# Tuning a minibinder against a Streptomyces DUF6409 family protein

The target is a DUF6409 family protein from Streptomyces: MNATTTVKPGTVIRAPHMVAGHLTGVRRGVVLGEFAKGDPTSGYLVWFYGAGPAQKATSLVFPRELKAVGTIDDMSERTLTTIARGLNGSTAGRTLWMEAGSKLAQKRAARRGC

The starting binder: MKKLSKKELAKEFKKLYDEAEKDPKNKQMRKIRNYAKGGITALMGEYPPNLDDLKIVRKNLQKELSKGIKNKSVKELVIILIKGLKIFLQ

The predicted pose of the binder on its target:
């Protein structure tokens, strides 16, 4: 068990992507939050960003189904831009949207500080 | 029947999932379990619901009901969700 790995918004995972009860594949996604706030056994809302926009490519993932593989801390500026665009205006993705925006600002400011 | 909110529908789908999961060796129960997960997913929590996927889930639950469901608890939850989704999707 990955006791040191916390599943929170911005965690990158691999899990089954299900559409209307049918498996499309095991894919990478980013956790948006818990399905029932404060109850991780309820599962996580995961945006499978390679499968489309968040409204159509977000799935419920139960804790036993996921394998954490990274976080948004490791993401490129391009990927962070995609996340910020795809989650703009989203209530479920609000925390991740703000975090991606903050990291983008940090990266952009660092480039100017020559 | 009163209109169920997104949260209430998701809770009923979770009950259906948990009941069907009690008999995972039964092929029909595995299908219903997966459709229940599909319904929760299509409701999308805080996002606008995926109405097309909810229609597919409802249709597949109706198909399973028409075949007959021996598990009484599962049958009642399927009926509740079919009716609740009809109203929700209007």
């Amino acid at each position: 068990m990955n006791a040191t790995t916390t599943v929170k918004p911005g965690t990158v995972i691999r899990a089954p992507h299900m559409v209307a009860g049918h498996l499309t594949g095991v894919r990478r996604g980013v956790v948006l939050g818990e399905f029932a706030k404060g109850d991780p056994t309820s599962g996580y809302l995961v945006w499978f960003y390679g499968a489309g926009p968040a409204q159509k490519a977000t799935s419920l993932v139960f804790p036993r189904e996921l394998k954490a593989v990274g976080t948004i801390d490791d993401m490129s500026e391009r990927t962070l831009t995609t996340i910020a665009r795809g989650l703009n205006g989203s209530t479920a993705g609000r925390t991740l949207w703000m975090e991606a925006g903050s990291k983008l600002a940090q990266k952009r400011a660092a480039r100017r500080g020559c | 029947m009163k209109k169920l909110s997104k949260k209430e529908l998701a809770k009923e789908f979770k009950k259906l999932y948990d009941e069907a999961e009690k008999d995972p060796k039964n092929k029909q129960m595995r299908k219903i379990r997966n459709y229940a997960k599909g319904g929760i997913t299509a409701l999308m929590g805080e996002y606008p619901p995926n109405l097309d996927d909810l229609k597919i889930v409802r249709k597949n639950l109706q198909k399973e009901l028409s075949k007959g469901i021996k598990n009484k608890s599962v049958k009642e939850l399927v009926i509740i969700l079919i009716k609740g989704l009809k109203i929700f999707l209007q």

All structures and binding effects here are computed predictions, not experimental findings.

## 1. N34I

Binder N34, in helix 2, rests against target M18 and G21. The N34I mutant is predicted to lose much of its affinity, so the starting design remains the parent, the sequence that mutations are built on. The model cannot place the mutant reliably. A branched, nonpolar side chain may fit poorly so close to the target's backbone.

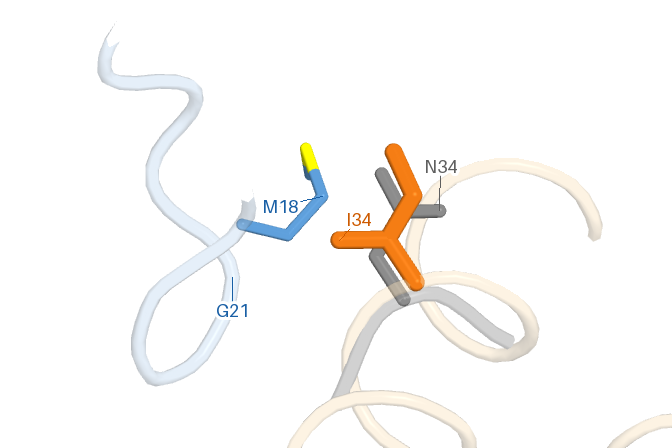
N34I beside target M18 and G21, with the old side chain gray, the new one orange and target residues blue. The close-ups each come from a single predicted structure, whose polar contacts are dashed; the text counts only contacts that most of the models share.

## 2. D53L

Binder D53, in helix 3, lies against target A20. With D53L, the binder likely ranks below the parent. No dependable pose emerges, but the site may prefer a polar residue despite the neighboring alanine.

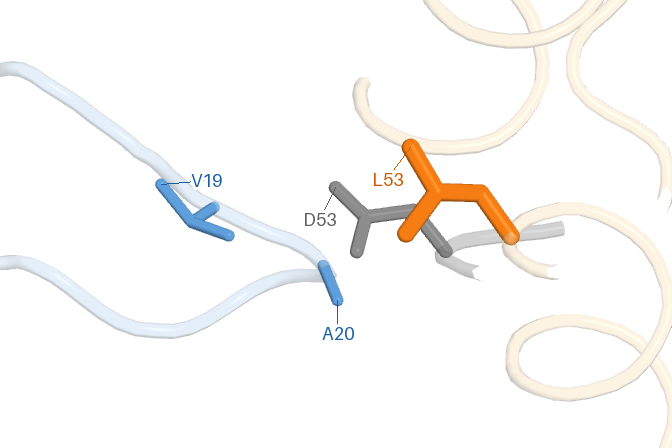
D53L with target V19 and A20.

## 3. K37G/E46M/I56Q

Binder K37 contacts target M18 and F62 and forms a salt bridge with E65. The binder's loop residue E46 touches target A92, and its I56 touches target A20. Predicted recognition is poorer in this mutant, and its placement is uncertain. Removing lysine's charge and long chain is a plausible cause, though the three mutations cannot be separated.

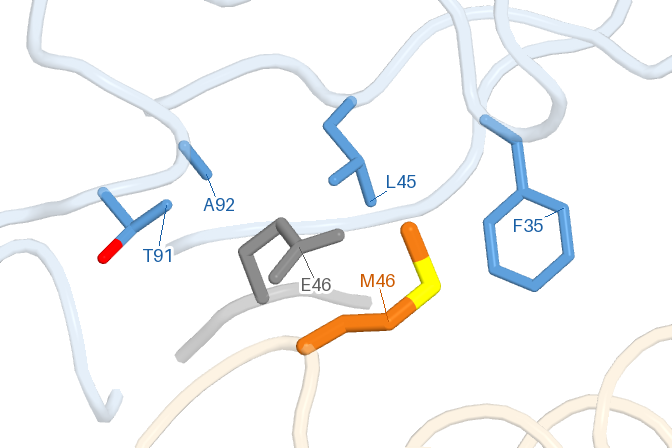
E46M, laid onto the parent's pose, with target F35, L45, T91 and A92.

## 4. G38I

Binder G38, in helix 2, only grazes target A20 and G21. Modelled affinity falls sharply with isoleucine, and no convincing complex forms. Glycine probably lets the helix approach this target loop more closely than a bulky residue can.

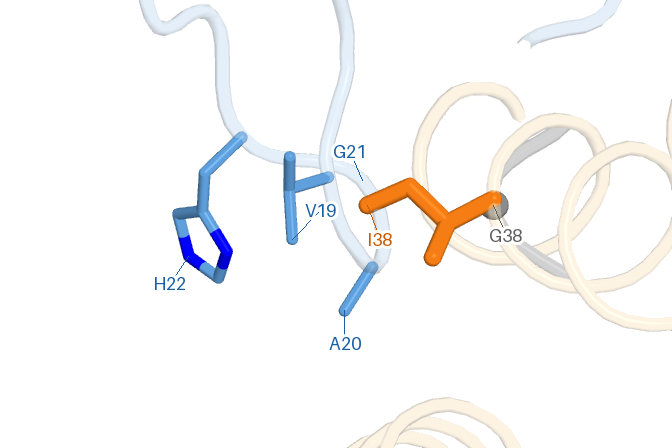
G38I, laid onto the parent's pose, with target V19, A20, G21 and H22.

## 5. E21D/T41D/M44E

Binder E21, in helix 1, just reaches target R64. In helix 2, T41 touches target S59 and hydrogen-bonds to the L60 backbone, while M44 lies on target T58. The mutant is expected to associate far more readily, and it becomes the parent.

D21 now forms a salt bridge with target R64. D41 keeps the backbone bond and sits against both S59 and L60, and E44 meets target F35. Binder K37 also gains contact and a backbone hydrogen bond with target L60. On the other hand, binder R33 ends up near the like-charged R64, and Y47 leaves target A92. The salt bridge and closer fit along the target strand may explain the gain, but no single mutation can claim it.

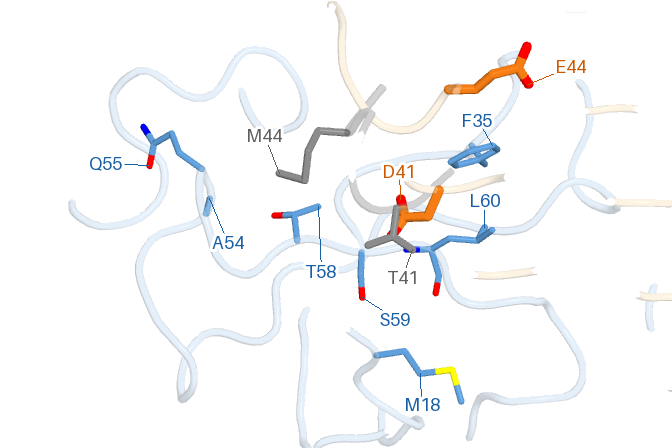
T41D and M44E with target residues including F35, T58, S59 and L60.

## 6. N60D

Binder N60, in helix 3, hydrogen-bonds to target H22. The N60D mutant gains predicted affinity and is the new parent. The bond persists, and a carboxylate of nearly the same shape is probably a stronger acceptor for histidine than the amide.

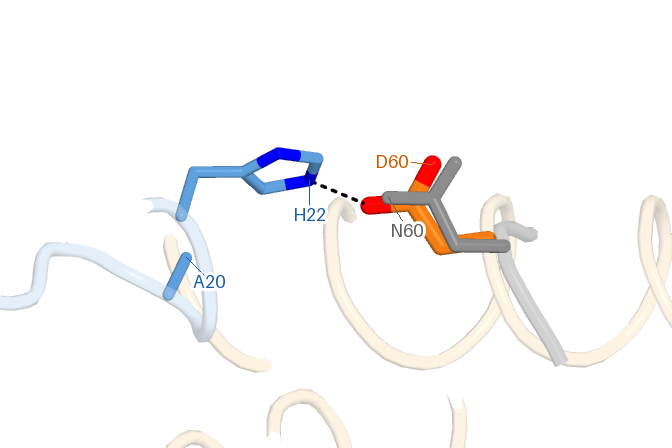
N60D with target A20 and H22.

## 7. R33H/G38N/D53E

Binder R33 sits near target R64, G38 skims the target's A20 and G21, and D53 touches A20. With these mutations, the binder likely ranks far below the parent and has no trustworthy pose. Given G38I, crowding at position 38 is a reasonable suspect.

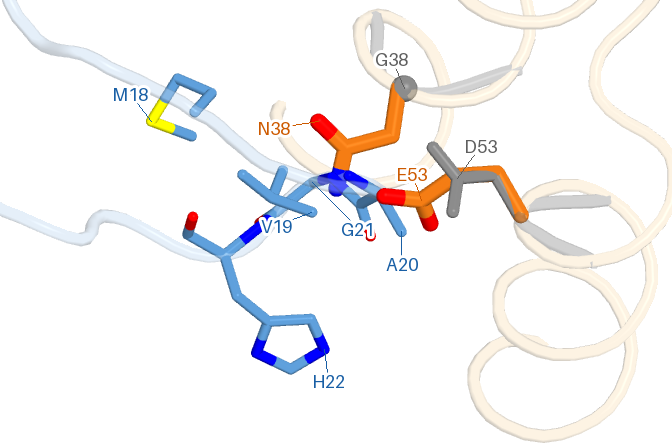
G38N and D53E, laid onto the parent's pose, with target M18 through H22.

## 8. D21I

Binder D21 makes the salt bridge to target R64. Computed recognition is poorer with isoleucine. I21 still touches R64, and binder K14, Y17 and K37 add contacts with target F62, R64 and E65, respectively. These apparently do not make up for the lost charge pair.

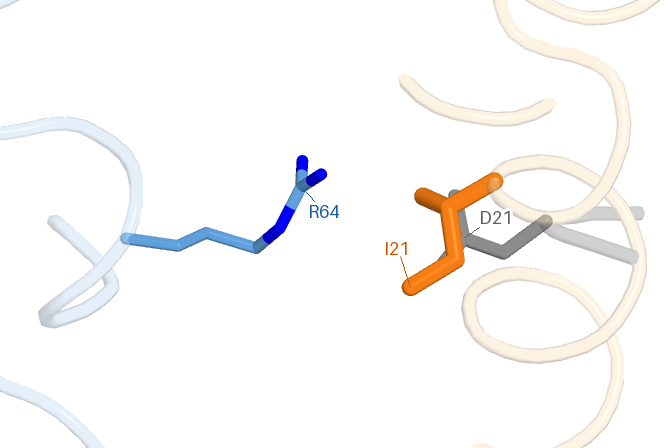
D21I with target R64.

## 9. N34D/K37M/D41S

Binder N34 touches target M18 and G21. K37 lies against target L60 and F62 and pairs with E65, D41 contacts target S59 and L60, and both bond to the L60 backbone. Predicted affinity is greatly diminished.

D34 keeps its neighbors. M37 keeps the nonpolar contacts but loses both polar links, and S41 retains only the backbone bond. Binder E46 picks up target Q55 and S90. The losses at 37 and 41 seem the likeliest explanation, although neither is isolated here.

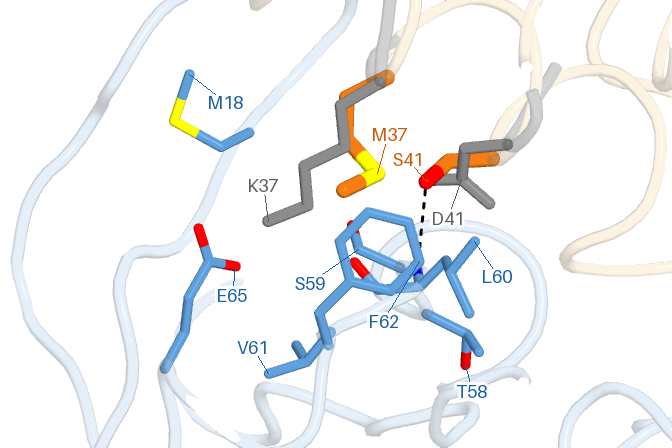
K37M and D41S with target residues including S59, L60, F62 and E65.

## 10. Y35A

Binder Y35, in helix 2, covers target G21 and H22. The mutant is modelled to associate less readily than the parent. Alanine hardly reaches G21 and misses H22, while binder K14 gains contact with target F62. The ring probably supplies useful surface against this part of the target.

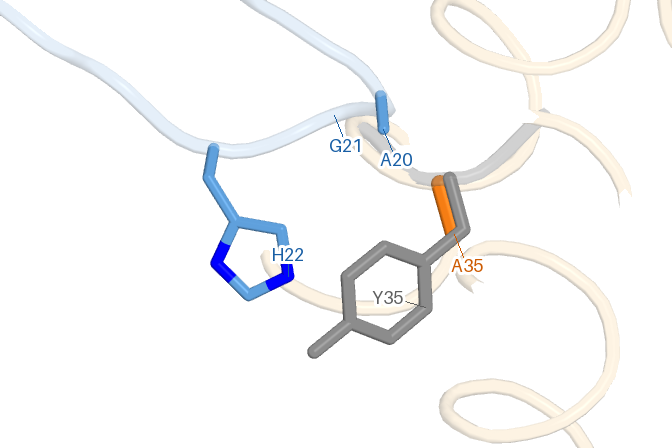
Y35A with target A20, G21 and H22.

## 11. D53E

Binder D53 rests against target A20. The D53E mutant is predicted to keep about the same affinity, and the parent retains D53. Glutamate makes the same contact, so a longer acid seems acceptable. That points to R33H or G38N as the trouble in mutant 7.

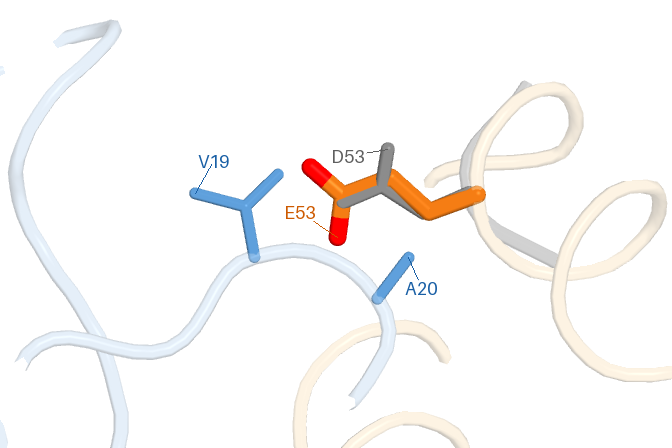
D53E with target V19 and A20.

## 12. Y17L/Y35N/I40Y

Binder Y17 touches target F62 and hydrogen-bonds to R64. Y35 covers target G21 and H22, and I40 sits against target F35 and L60. This mutant likely ranks far below the parent, with its docking unresolved. Losing two aromatic rings or forcing one into the isoleucine's space could each contribute.

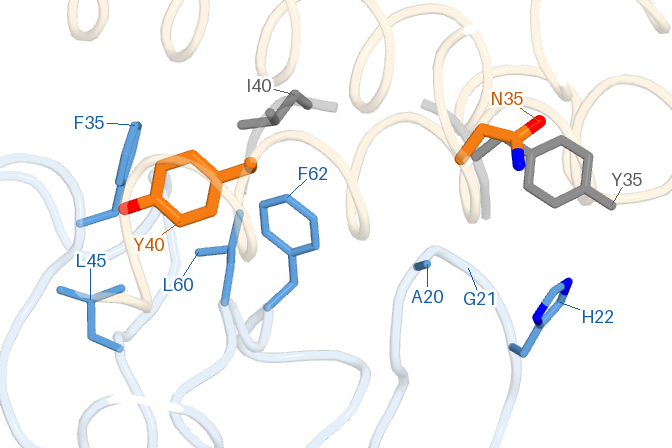
I40Y and Y35N with target residues including G21, H22, F35 and L60.

## 13. R33V/G38N/I56Y

Binder R33 is close to target R64, while G38 and I56 both border target A20. Predicted recognition is much poorer, and the model settles on no clear arrangement. Any relief from removing the like charge is outweighed, perhaps by added bulk at 38 and 56.

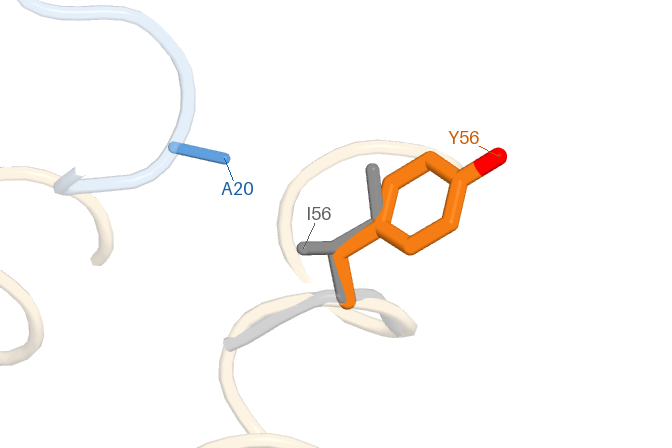
I56Y, laid onto the parent's pose, with target A20.

## 14. D21N/Y35W/D60W

Binder D21 pairs with target R64, Y35 lies over target G21 and H22, and D60 bonds to H22. Computed affinity drops steeply, leaving no reliable complex to inspect. Two acidic partners disappear, and two tryptophans may crowd the histidine.

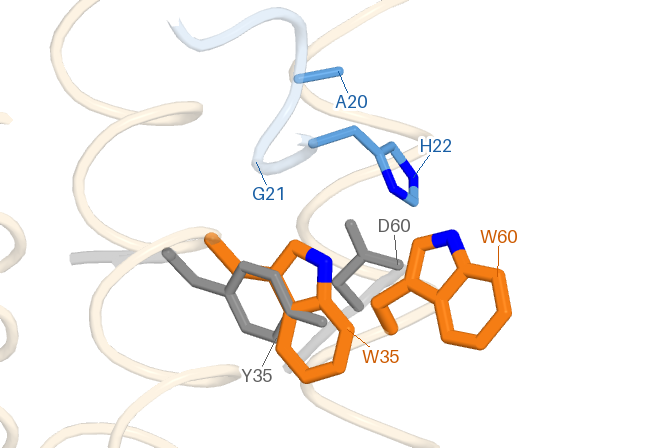
Y35W and D60W with target A20, G21 and H22.

## 15. D60A

This mutation replaces the binder aspartate that bonds to target H22. The mutant is expected to associate far less readily. A60 only brushes H22, and binder N34 loses target G21. New contacts from binder K37 and E46 do not compensate, suggesting that the hydrogen bond matters considerably.

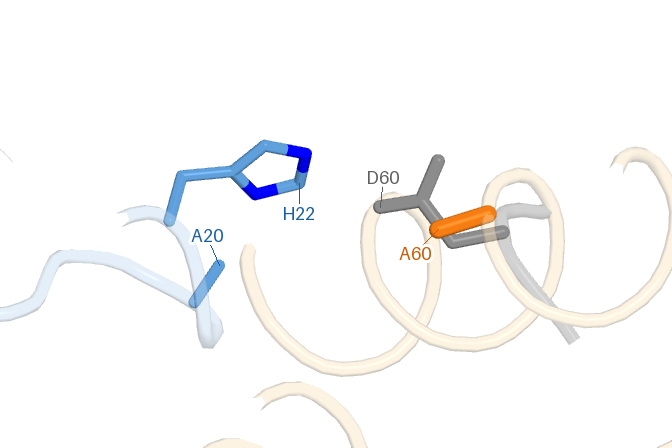
D60A with target A20 and H22.

## 16. D60R

Binder D60, the partner of target H22, now becomes arginine. The mutant suffers a large loss of predicted affinity. R60 bonds to the target's A20 backbone instead, and binder Y35 also loses H22. The site seems to want a short acceptor aimed at the histidine, which a long donor cannot replace.

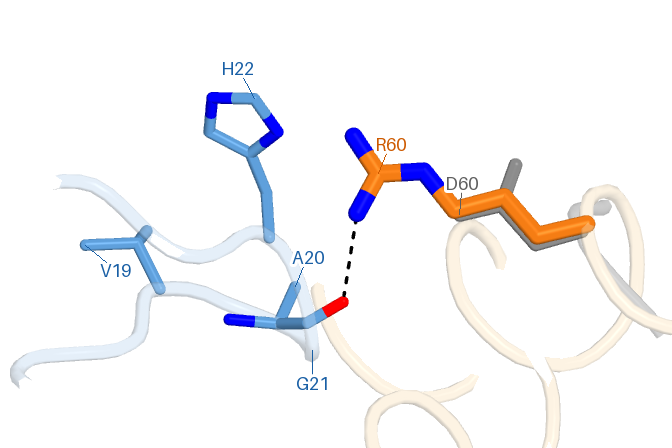
D60R with target V19, A20, G21 and H22.

## 17. D21S/R33M/I56F

Binder D21 and R33 both sit by target R64, and I56 contacts target A20. With these mutations, the binder likely ranks far below the parent and cannot be positioned with confidence. The missing salt bridge fits the D21I result, but the other two mutations may contribute.

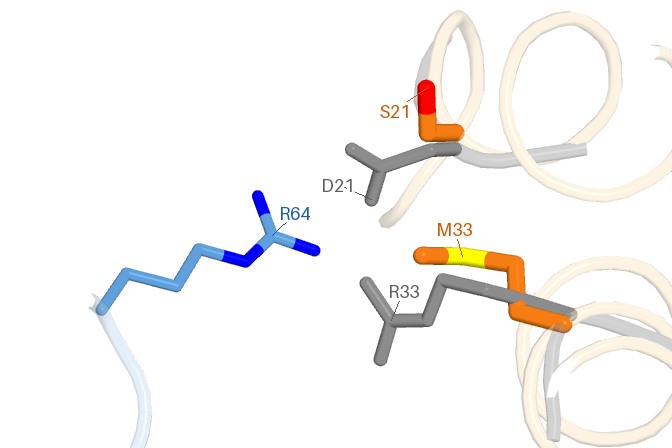
R33M and D21S, laid onto the parent's pose, with target R64.

## 18. D41Q

Binder D41 lies against target S59 and L60 and bonds to the L60 backbone. Modelled recognition is far poorer with glutamine. Q41 keeps these contacts and even adds a hydrogen bond to S59, while binder E46 forms a salt bridge with target K56. However, binder Y17 loses its bond to target R64, and N34 loses target G21. The longer, neutral side chain may shift the binder, though the local contacts do not explain so large a drop.

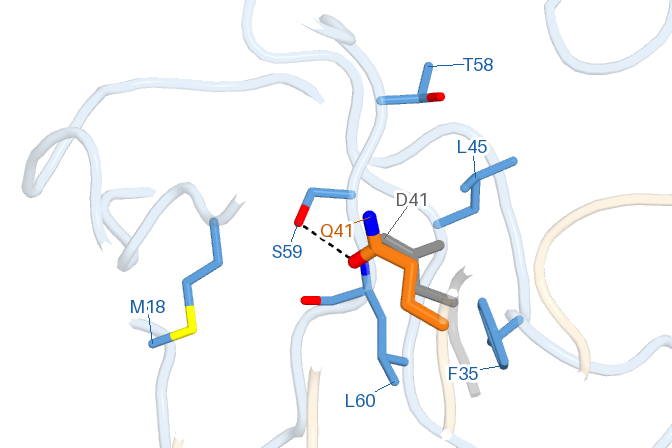
D41Q with target residues including T58, S59 and L60.

## 19. G38Y

Binder G38 makes only glancing contact with target A20 and G21. Predicted affinity is greatly diminished with tyrosine, and no credible pose is found. As with isoleucine, there is probably no room for the side chain.

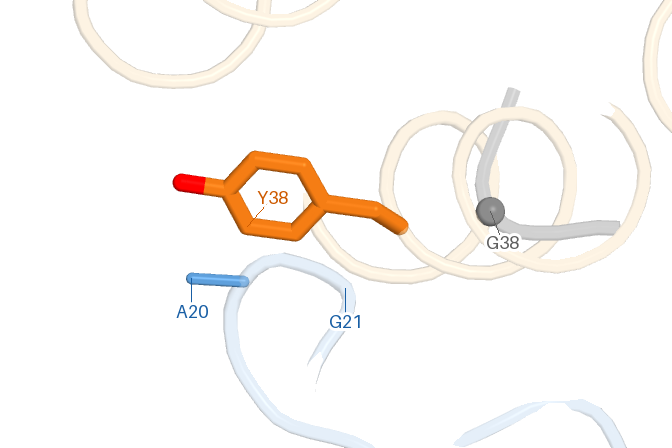
G38Y, laid onto the parent's pose, with target A20 and G21.

## The best design and what the target wants

The best design is mutant 6, carrying E21D/T41D/M44E/N60D. It has a confidently modelled interface and is predicted to bind far better than the start.

Its sequence: MKKLSKKELAKEFKKLYDEADKDPKNKQMRKIRNYAKGGIDALEGEYPPNLDDLKIVRKDLQKELSKGIKNKSVKELVIILIKGLKIFLQ

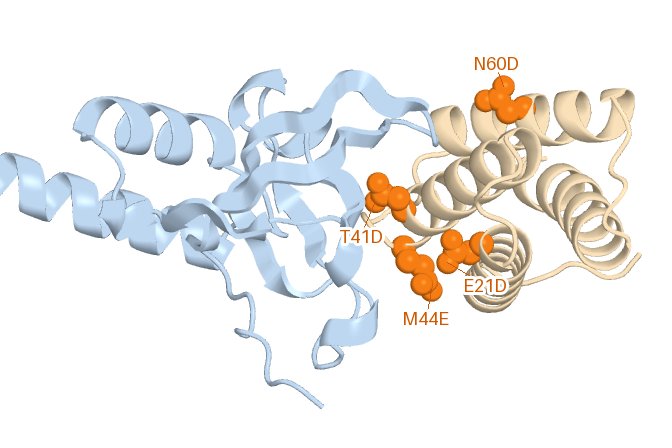
The whole final complex, with the target pale blue, the binder pale orange and side chains that differ from the start as orange spheres.

The predictions favor aspartate at three binder positions: 21 facing target R64, 41 against the strand at target S59 and L60, and 60 bonded to target H22. They also favor glycine at 38 and, beside the target's A20 to H22 stretch, asparagine over isoleucine at 34, tyrosine over alanine at 35, and either acid at 53.

Binder K37 links target L60, F62 and E65. Binder Y17 meets target F62 and R64, I40 and E44 meet target F35, and I56 and V57 meet target A20. These look worth keeping, though none is tested alone.

The models argue against adding bulk near target A20 and G21, removing the short acids, or trading their bonds for extra contacts elsewhere. Binder R33 near target R64 looks unfavorable, but every replacement comes with other mutations, so its role remains open.